# Binding a Greasy Groove with a Charged Rim

Some protein surfaces ask for two kinds of chemistry at once. The site here, on a carboxymuconolactone decarboxylase family protein from Actinomycetota, is built mostly from helices. Its middle is lined with alanine, glycine, leucine, proline and phenylalanine, which offer little to hydrogen-bond with, while glutamates and an arginine sit among them. A binder has to cover the greasy part closely without leaving the charges unanswered.

The binder is a minibinder of 64 residues. Every structure and every binding effect described here was computed; none was measured in a laboratory.

Target sequence, which may be one domain of the full protein: MTDAPRLRKLAAADLEPGQLALYEAITGPLAQAPLPFQVVDAAGGLEGPFNGYLRQPILGTALLALGSAVGGGMSLSGRERELAILVVAAHQRGDFMRYAHEAIGLEVGLTEVELEALRGGRLDVFVDEHEQAVAQITQQLVTSGDLDDDAYRAAVDALGEATLFELLTLVGFYFTLALQMRVFRVGVPADS

Starting binder sequence: DDDDSDDFADRMLRQMIERLARHSDDGKLTDAQIAYLIAFYNFVKNSDDDDGLDAVRRFFYYLV

Modelled complex:
């Protein structure tokens, strides 16, 4: 095992009050609404980005609020959000991000063929023009960090300014999560 | 007078407020906690899902 996690999972009994508030805000609702992917392990430890959030609970709570706003169903469809997230995950080698968002992707109608293409960085399976634009813009954002004048104009023409703003914000948010999870060596849950 | 979906969102909000507040020294929520609660409540309240628990589940899809 060459990629051991760098953050010890914190036990609920060891949490300070601010950490425990964040922990319960995550785990409480999930007791009634289980996910198609694991975010709490059998010992009660947090998976994915959430164990890291406990190190800075004020920032962790703000990240939950930002994630909620990004996910709140603005202009991008569920398919378009997930394909963008999976483009980020492939570029950033975000193993947990891919694990969770492929499960979500299936629920929003991505197919196994589309998921396999995304793993390989292939975007030509997306035949809907709006989805193609989202995928291609996201790939350019992750590879170059910008859109040149022609690419920017094409992005505004395809998506409009409001949807482009939403996509930029979503990509930036998932870059943040991918960076945190990569540096802390957060992998796929052990029982997956 | 209340819609069943509004009753569910209200109950989930109350549970979430309790979870966040019980570990506060003065019972006050931080600005980040309030922002999270507003986002959670609005997502659940405005969801098209037939089952409110599905709305809670979908809310968490965007936190990971």
């Amino acid at each position: 095992m060459t990629d051991a996690p760098r953050l010890r999972k914190l036990a609920a009994a060891d949490l300070e009050p601010g950490q425990l508030a964040l922990y319960e805000a995550i785990t409480g609702p999930l007791a009634q609404a289980p996910l198609p992917f694991q975010v709490v392990d059998a010992a009660g430890g947090l998976e994915g980005p959430f164990n890291g959030y406990l190190r800075q609970p004020i920032l962790g709570t703000a990240l939950l609020a930002l994630g909620s706003a990004v996910g709140g169903g603005m202009s991008l469809s569920g398919r378009e959000r997930e394909l963008a997230i999976l483009v980020v995950a492939a570029h950033q080698r975000g193993d947990f991000m891919r694990y969770a968002h492929e499960a979500i992707g299936l629920e929003v109608g991505l197919t196994e063929v589309e998921l396999e293409a995304l793993r390989g960085g292939r975007l030509d399976v997306f035949v809907d023009e709006h989805e193609q634009a989202v995928a291609q813009i996201t790939q350019q954002l992750v590879t170059s960090g910008d859109l040149d004048d022609d690419a920017y104009r094409a992005a505004v023409d395809a998506l409009g300014e409001a949807t482009l703003f939403e996509l930029l914000t979503l990509v930036g948010f998932y870059f943040t999560l991918a960076l945190q999870m990569r540096v802390f060596r957060v992998g796929v849950p052990a029982d997956s | 007078d209340d819609d069943d979906s509004d009753d569910f969102a209200d109950r989930m909000l109350r549970q979430m407020i309790e979870r966040l507040a019980r570990h506060s020294d003065d019972g006050k929520l931080t600005d980040a906690q309030i922002a999270y609660l507003i986002a959670f409540y609005n997502f659940v309240k405005n969801s098209d899902d037939d089952d409110g628990l599905d709305a809670v589940r979908r809310f968490f899809y965007y936190l990971v």

In the starting model, three binder helices covered the site. Helix 1 ran along the target's Ala21, Glu24, Ala25 and Pro29, helix 2 lay over Thr61, Leu64 and Ala65, and helix 3 reached from Gln32 past Phe37 to Arg81. Each design below is compared with the incumbent, the design that held first place when it was tried.

## The small-residue stretch under helix 1

The first design carried Leu20→Phe, in the middle of helix 1, and was computed to be neutral. Leu20 had rested on the target's Ala21; Phe20 covered Ala21 and Ala25. Elsewhere, the binder's Val64 lost a backbone hydrogen bond to Tyr174. The extra aromatic surface may have been offset by that loss, but the contacts do not settle it. The incumbent stayed as it was.

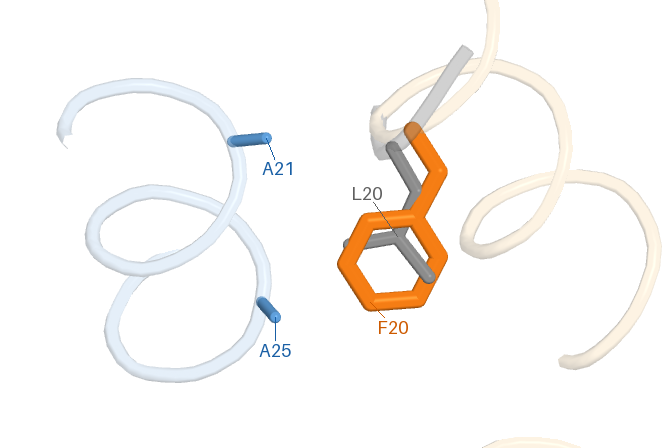
Leu20→Phe, with the old side chain in gray, the new one in orange and the target's Ala21 and Ala25 in blue. Throughout, dashed lines are the polar contacts of just the one model drawn; the text counts only contacts that most of the models share.

## The helix 3 tyrosine and the middle of helix 2

Next came Tyr61→Gly, on helix 3, and it was computed to be strongly unfavorable. Tyr61 had lain against the target's Leu35, Pro36, Phe37 and Ile104 while hydrogen-bonding to Glu107. Glycine has no side chain to do either job, and the model no longer placed the binder with confidence, so there were no new contacts to read. The incumbent kept its tyrosine.

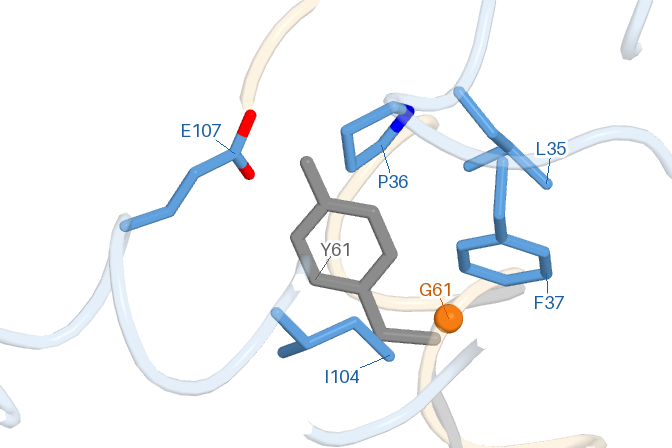
Tyr61→Gly, beside the target's Leu35, Pro36, Phe37, Ile104 and Glu107.

Tyr36→Phe, on helix 2, removed a single hydroxyl group and was computed to be favorable. Both side chains sat on the target's Leu64 and Ala65, and the tyrosine had shown no hydrogen bond there. A likely reason is that the hydroxyl gained nothing in such nonpolar company. Small shifts followed elsewhere: Met12 reached Gln32 and Phe43 reached Gly71, while Leu63 drew away from Ser68. Phe36 was carried forward in the new incumbent.

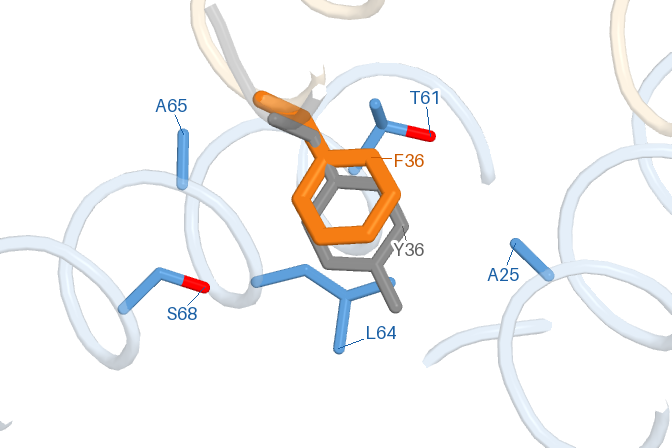
Tyr36→Phe, near the target's Ala25, Thr61, Leu64, Ala65 and Ser68.

## Lightly used positions and the Pro29 contact

Leu20→Val/Phe59→Tyr paired a helix 1 replacement with one on helix 3, and the pair was computed to be neutral. Val20 only grazed the target's Ala21 and Ala25. Phe59 had made slight contact with Ser68; Tyr59 came near Ala25, Pro29, Leu64 and Ser68, though just as lightly. Since neither residue gripped the target firmly before or after, little change is unsurprising. The incumbent was kept.

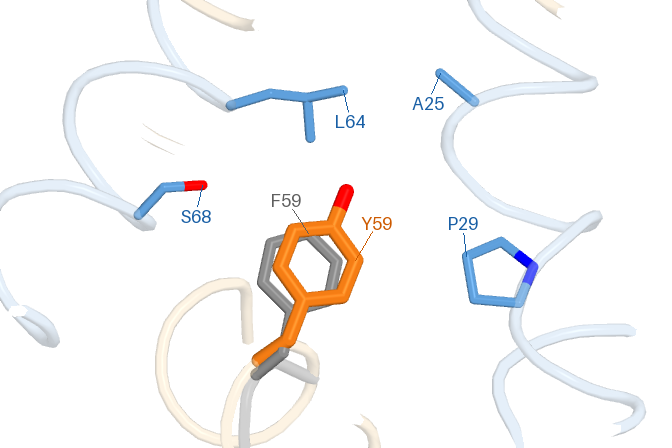
Phe59→Tyr, near the target's Ala25, Pro29, Leu64 and Ser68.

In the following design, Met16→Leu on helix 1 was computed to be unfavorable. Both side chains touched the target's Ala25 and Pro29, so the local contacts look unchanged. The one recorded loss was between the binder's Met12 and the target's Gln32. Methionine is longer and more flexible than leucine, which might matter here, but the contacts do not really explain the result. Met16 remained in the incumbent.

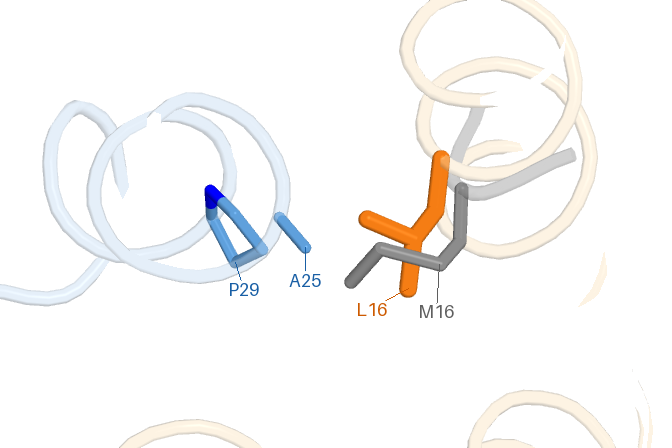
Met16→Leu, against the target's Ala25 and Pro29.

## Charge beside Glu107 and Glu24

Phe43→Tyr/Tyr61→Asp changed helix 2 and helix 3 together and was computed to be strongly unfavorable. Tyr43 kept its predecessor's contacts with the target's Gly71 and Gly72. Asp61 kept only Ile104, losing Pro36, Phe37 and the hydrogen bond to Glu107, and it put a negative charge close to that glutamate. Repulsion between like charges probably contributed, though the pair was not tested apart. The incumbent was unchanged.

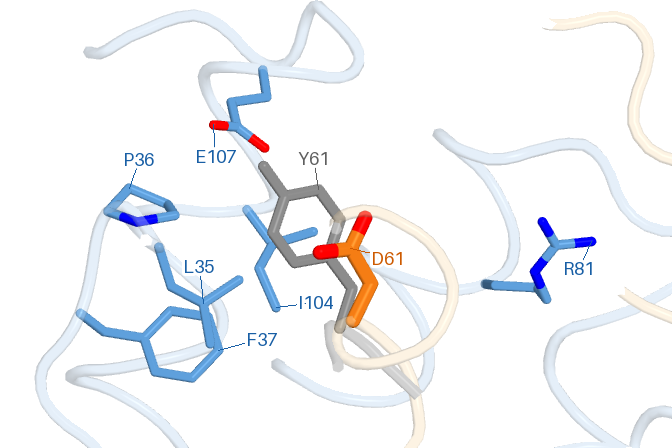
Tyr61→Asp, near the target's Leu35, Pro36, Phe37, Arg81, Ile104 and Glu107.

Arg19→Lys, on helix 1, preserved the positive charge but was computed to be strongly unfavorable. Arg19 had lain along the target's Glu24 and Gly28; Lys19 held on to Glu24 alone. Contacts also shifted nearby, with His23 losing its packing against Glu24. Because the charge was the same, the likelier inference is that arginine's larger, flatter end group covers this spot better. Arg19 stayed in the incumbent.

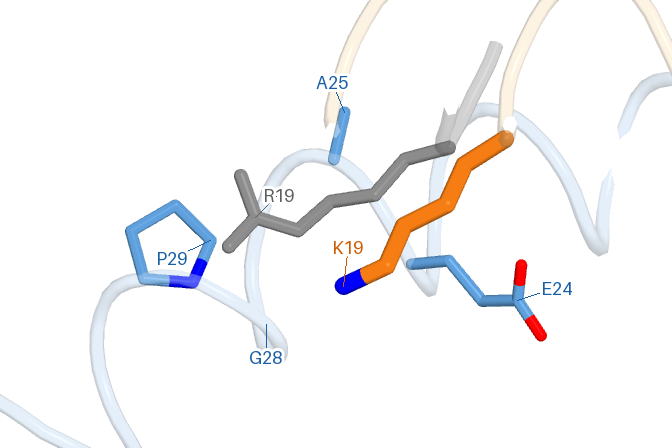
Arg19→Lys, near the target's Glu24, Ala25, Gly28 and Pro29.

## Around Ser68 and the greasy core

Phe59→Ser, on helix 3, was computed to be unfavorable. The phenylalanine had made only a slight contact with the target's Ser68, and the serine made none that held. Contacts also disappeared at Met12, Arg19 and Arg57. Swapping a large nonpolar side chain for a small polar one may have cost something, but so light a contact is a thin explanation. The incumbent kept Phe59.

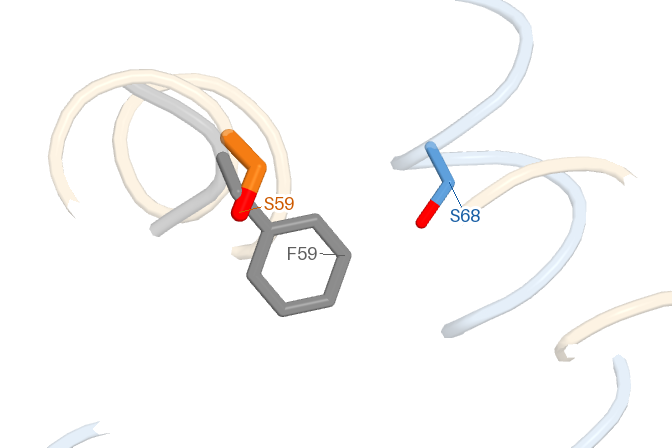
Phe59→Ser, near the target's Ser68.

Arg22→Tyr/Phe36→Leu, on helices 1 and 2, was computed to be strongly unfavorable. Arg22 had formed a salt bridge with the target's Glu24, whereas Tyr22 found no lasting contact. Leu36 still sat on Leu64 and Ala65 and added Thr61. The lost charge pairing is a plausible cause, but the design cannot separate it from the loss of the aromatic ring at 36. Both original residues stayed.

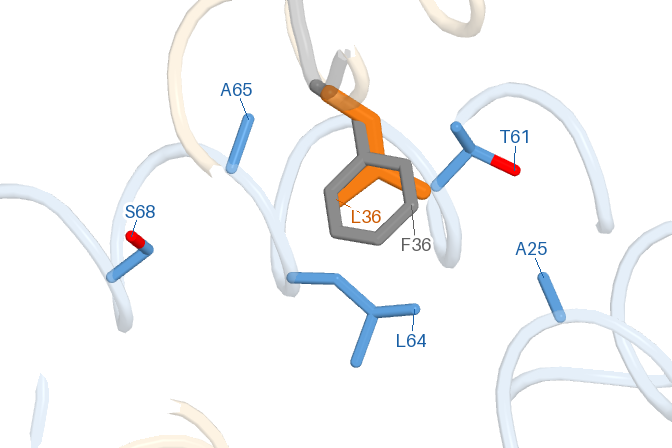
Phe36→Leu, near the target's Ala25, Thr61, Leu64, Ala65 and Ser68.

Two helix 3 residues changed in Phe60→Ser/Leu63→Ile, also computed to be strongly unfavorable. Phe60 had filled a pocket formed by the target's Ile26, Pro29, Leu30 and Leu35; Ser60 touched only Leu35. Ile63 kept Phe50 and Leu64 but lost Gly67. The small, polar serine left much more nonpolar surface uncovered, which probably hurt, though the share due to Ile63 is unknown. The incumbent stood.

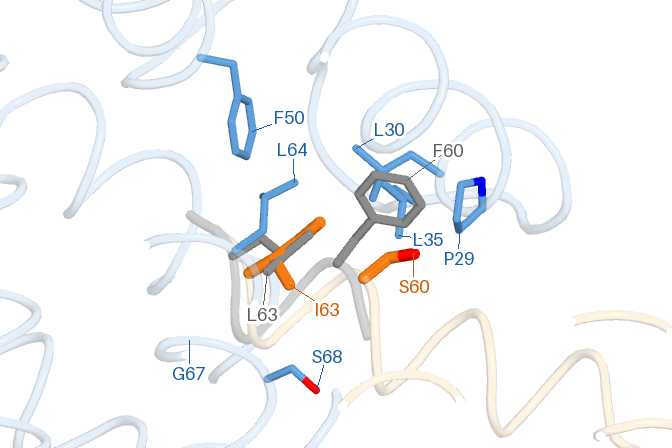
Leu63→Ile and Phe60→Ser, near the target's Pro29, Leu30, Leu35, Phe50, Leu64, Gly67 and Ser68.

## The Arg81 end of helix 3

Val56→Ile/Tyr62→Asn, both on helix 3, was computed to be favorable. Ile56 kept valine's contacts with the target's Pro29 and Ala33. Asn62 gave up the packing against Arg81 but kept the hydrogen bond to it, the contact with Gly71 and a backbone hydrogen bond to Tyr174. It seems a compact polar side chain can serve here, although the gain cannot be assigned to either replacement. Ile56 and Asn62 both entered the new incumbent.

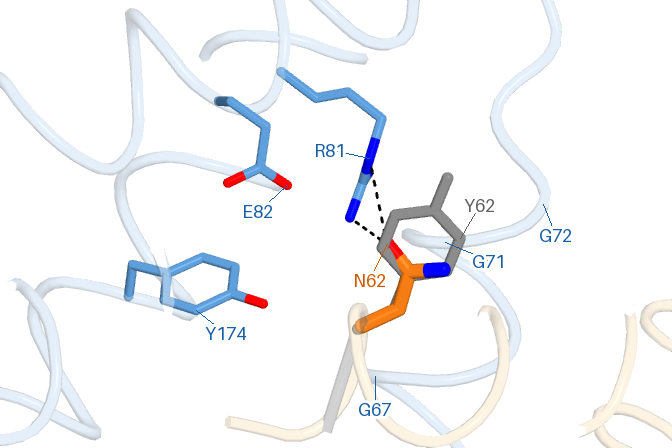
Tyr62→Asn, near the target's Gly67, Gly71, Gly72, Arg81, Glu82 and Tyr174.

## The Glu24 corner and the Phe50 pocket

Met12→Gln/His23→Tyr placed two replacements on helix 1 and was computed to be neutral. Gln12 exchanged methionine's packing on the target's Gln32 for a hydrogen bond to it. Tyr23 matched the histidine contact for contact, covering Pro17, Leu20, Ala21 and Glu24 and hydrogen-bonding to Glu24. With one interaction traded and the other set preserved, an even result makes sense. Neither replacement was carried forward.

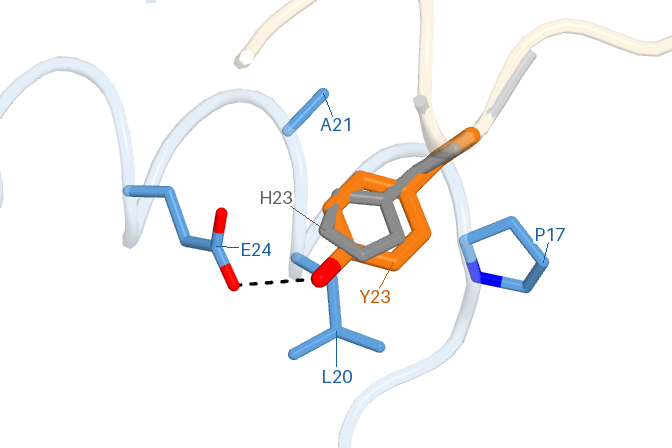
His23→Tyr, near the target's Pro17, Leu20, Ala21 and Glu24.

His23→Tyr returned alongside a helix 3 replacement in His23→Tyr/Leu63→Val, which was computed to be favorable. Tyr23 again kept all of histidine's contacts. Val63 stayed against the target's Phe50, Leu64 and Gly67, and its backbone gained a hydrogen bond to Tyr53. That added bond may have helped, but Phe36 and other residues shifted too, and neither replacement was tested alone. Tyr23 and Val63 joined the incumbent.

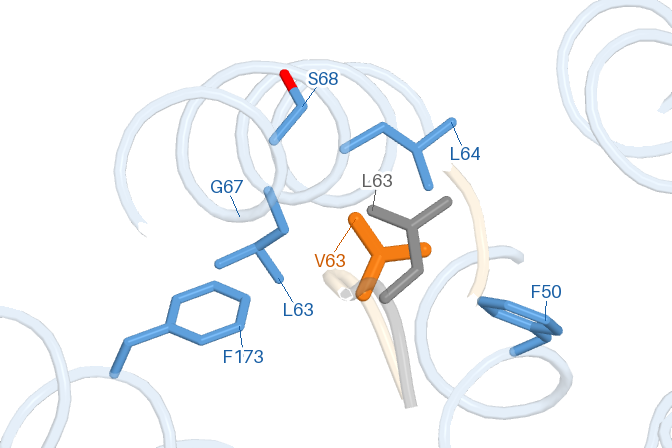
Leu63→Val, near the target's Phe50, Leu63, Leu64, Gly67, Ser68 and Phe173.

## A position facing away, and the helix 1 arginine

Arg58→Lys, on helix 3, was computed to be neutral. Neither side chain made a steady contact with the target, and both carry a positive charge, so there was little to alter. The incumbent kept Arg58.

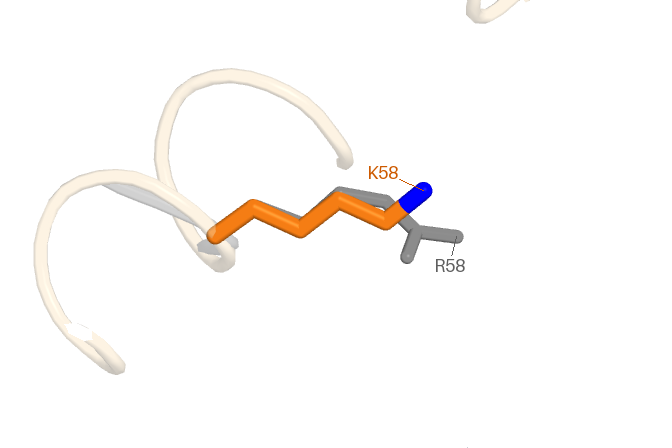
Arg58→Lys, with no target residue close enough to be drawn.

Arg19→Lys/Ala39→Gly, on helices 1 and 2, was computed to be unfavorable. Arg19 now spanned the target's Glu24, Gly28 and Pro29, while Lys19 made only light contact with the first two. Gly39 lost alanine's contact with Ala65, and Arg22's salt bridge with Glu24 vanished as well. The weaker coverage by lysine fits the earlier result at this position, but Gly39 may have added to the cost. The incumbent held.

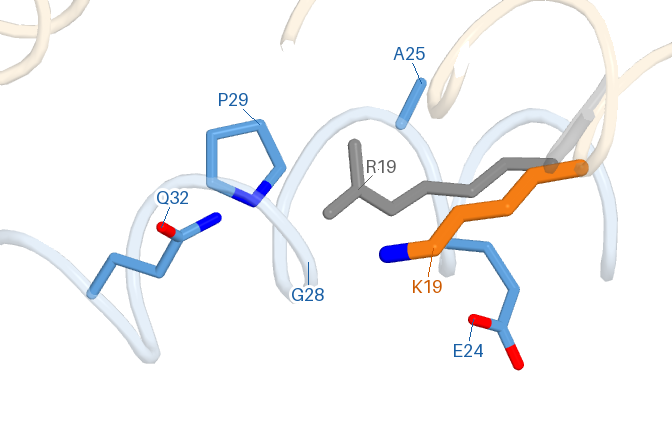
Arg19→Lys, near the target's Glu24, Ala25, Gly28, Pro29 and Gln32.

## The edges of helix 3

Leu53→Asn/Val64→Ile, at the start of helix 3 and in the loop after it, was computed to be neutral. Asn53 still touched the target's Ala33 and now hydrogen-bonded to Gln32, including its backbone. Ile64 kept Phe37 and Phe50, along with its backbone hydrogen bonds to His101 and Tyr174, and added Val39, Pro49 and Phe96. Why these additional contacts brought no predicted gain is not clear from the model. Leu53 and Val64 stayed.

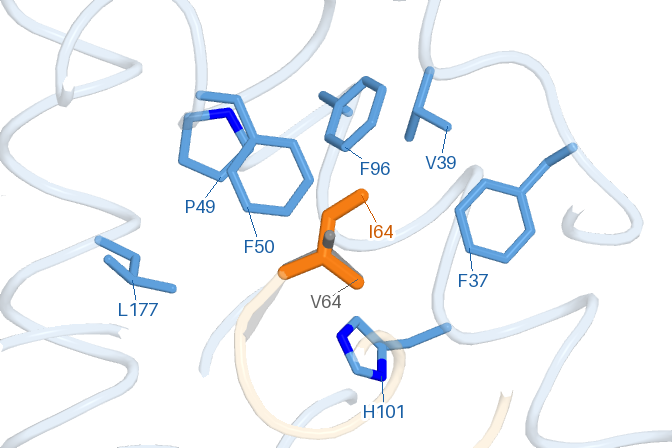
Val64→Ile, near the target's Phe37, Val39, Pro49, Phe50, Phe96, His101 and Leu177.

Leu20→Phe/Tyr61→Arg joined helix 1 and helix 3 replacements and was computed to be unfavorable. Phe20 again covered the target's Ala21 and Ala25. Arg61 formed a salt bridge with Glu107 and kept Ile104, but lost Leu35, Pro36, Phe37 and a backbone hydrogen bond to Tyr174. Opposite charge apparently did not repay the lost nonpolar contact, though the two replacements were not separated. The incumbent was retained.

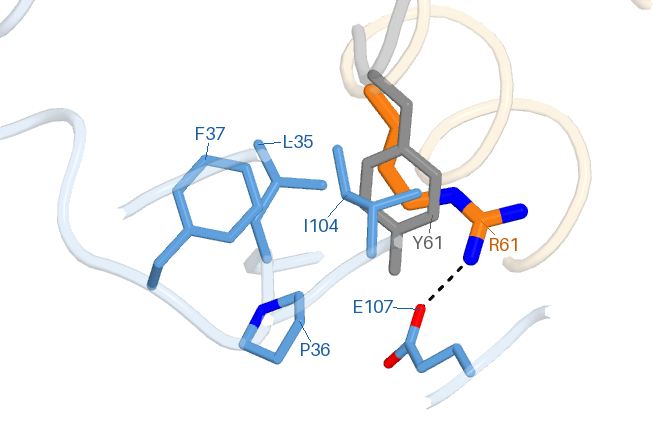
Tyr61→Arg, near the target's Leu35, Pro36, Phe37, Ile104 and Glu107.

## The final design

The overall best was the design carrying His23→Tyr, Tyr36→Phe, Val56→Ile, Tyr62→Asn and Leu63→Val. Taken together, these were computed to be strongly favorable relative to the start, and the model placed the binder with confidence.

Final binder sequence: DDDDSDDFADRMLRQMIERLARYSDDGKLTDAQIAFLIAFYNFVKNSDDDDGLDAIRRFFYNVV

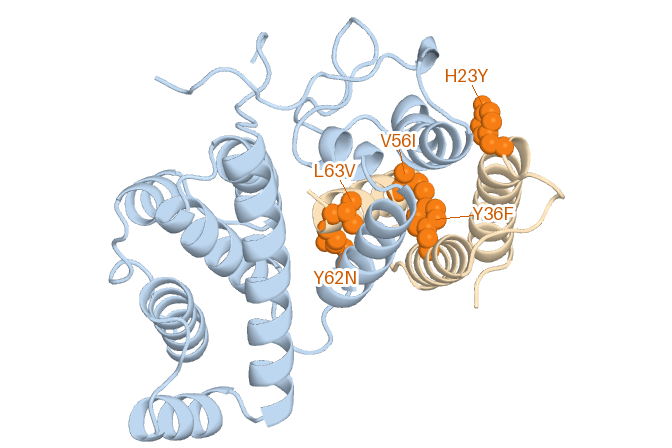
The whole final complex, target in pale blue and binder in pale orange, with side chains that differ from the start shown as orange spheres.

## What this target wants from a binder

The predictions favor a tyrosine at binder position 61, able to cover the target's Leu35, Pro36 and Phe37 and still hydrogen-bond to Glu107. Glycine, aspartate and arginine were all unfavorable there, the last two in pairs. Merely matching Glu107's charge was not enough, and a negative charge beside it is best avoided.

On helix 1, they favor arginine over lysine at 19, where breadth appears to matter as well as charge, and methionine over leucine at 16. Arg22 is worth keeping for its salt bridge with Glu24, though its replacement was tested only alongside another. Tyrosine at 23 preserved histidine's contacts, in one neutral pair and one favorable pair.

Over the greasy middle, they favor phenylalanine at 36, with no idle hydroxyl. A large nonpolar side chain at 60 also looks valuable, as does avoiding serine at 59. Valine at 63, isoleucine at 56 and asparagine at 62 belong to favorable pairs, so their separate merits remain open.

Positions 12, 20, 53 and 64 appear more tolerant, with the caution that paired replacements can mask each other. Position 58 made no steady contact, so effort is better spent elsewhere. The general pattern is to fill the nonpolar surface snugly, and to add polar groups where the target offers them a partner.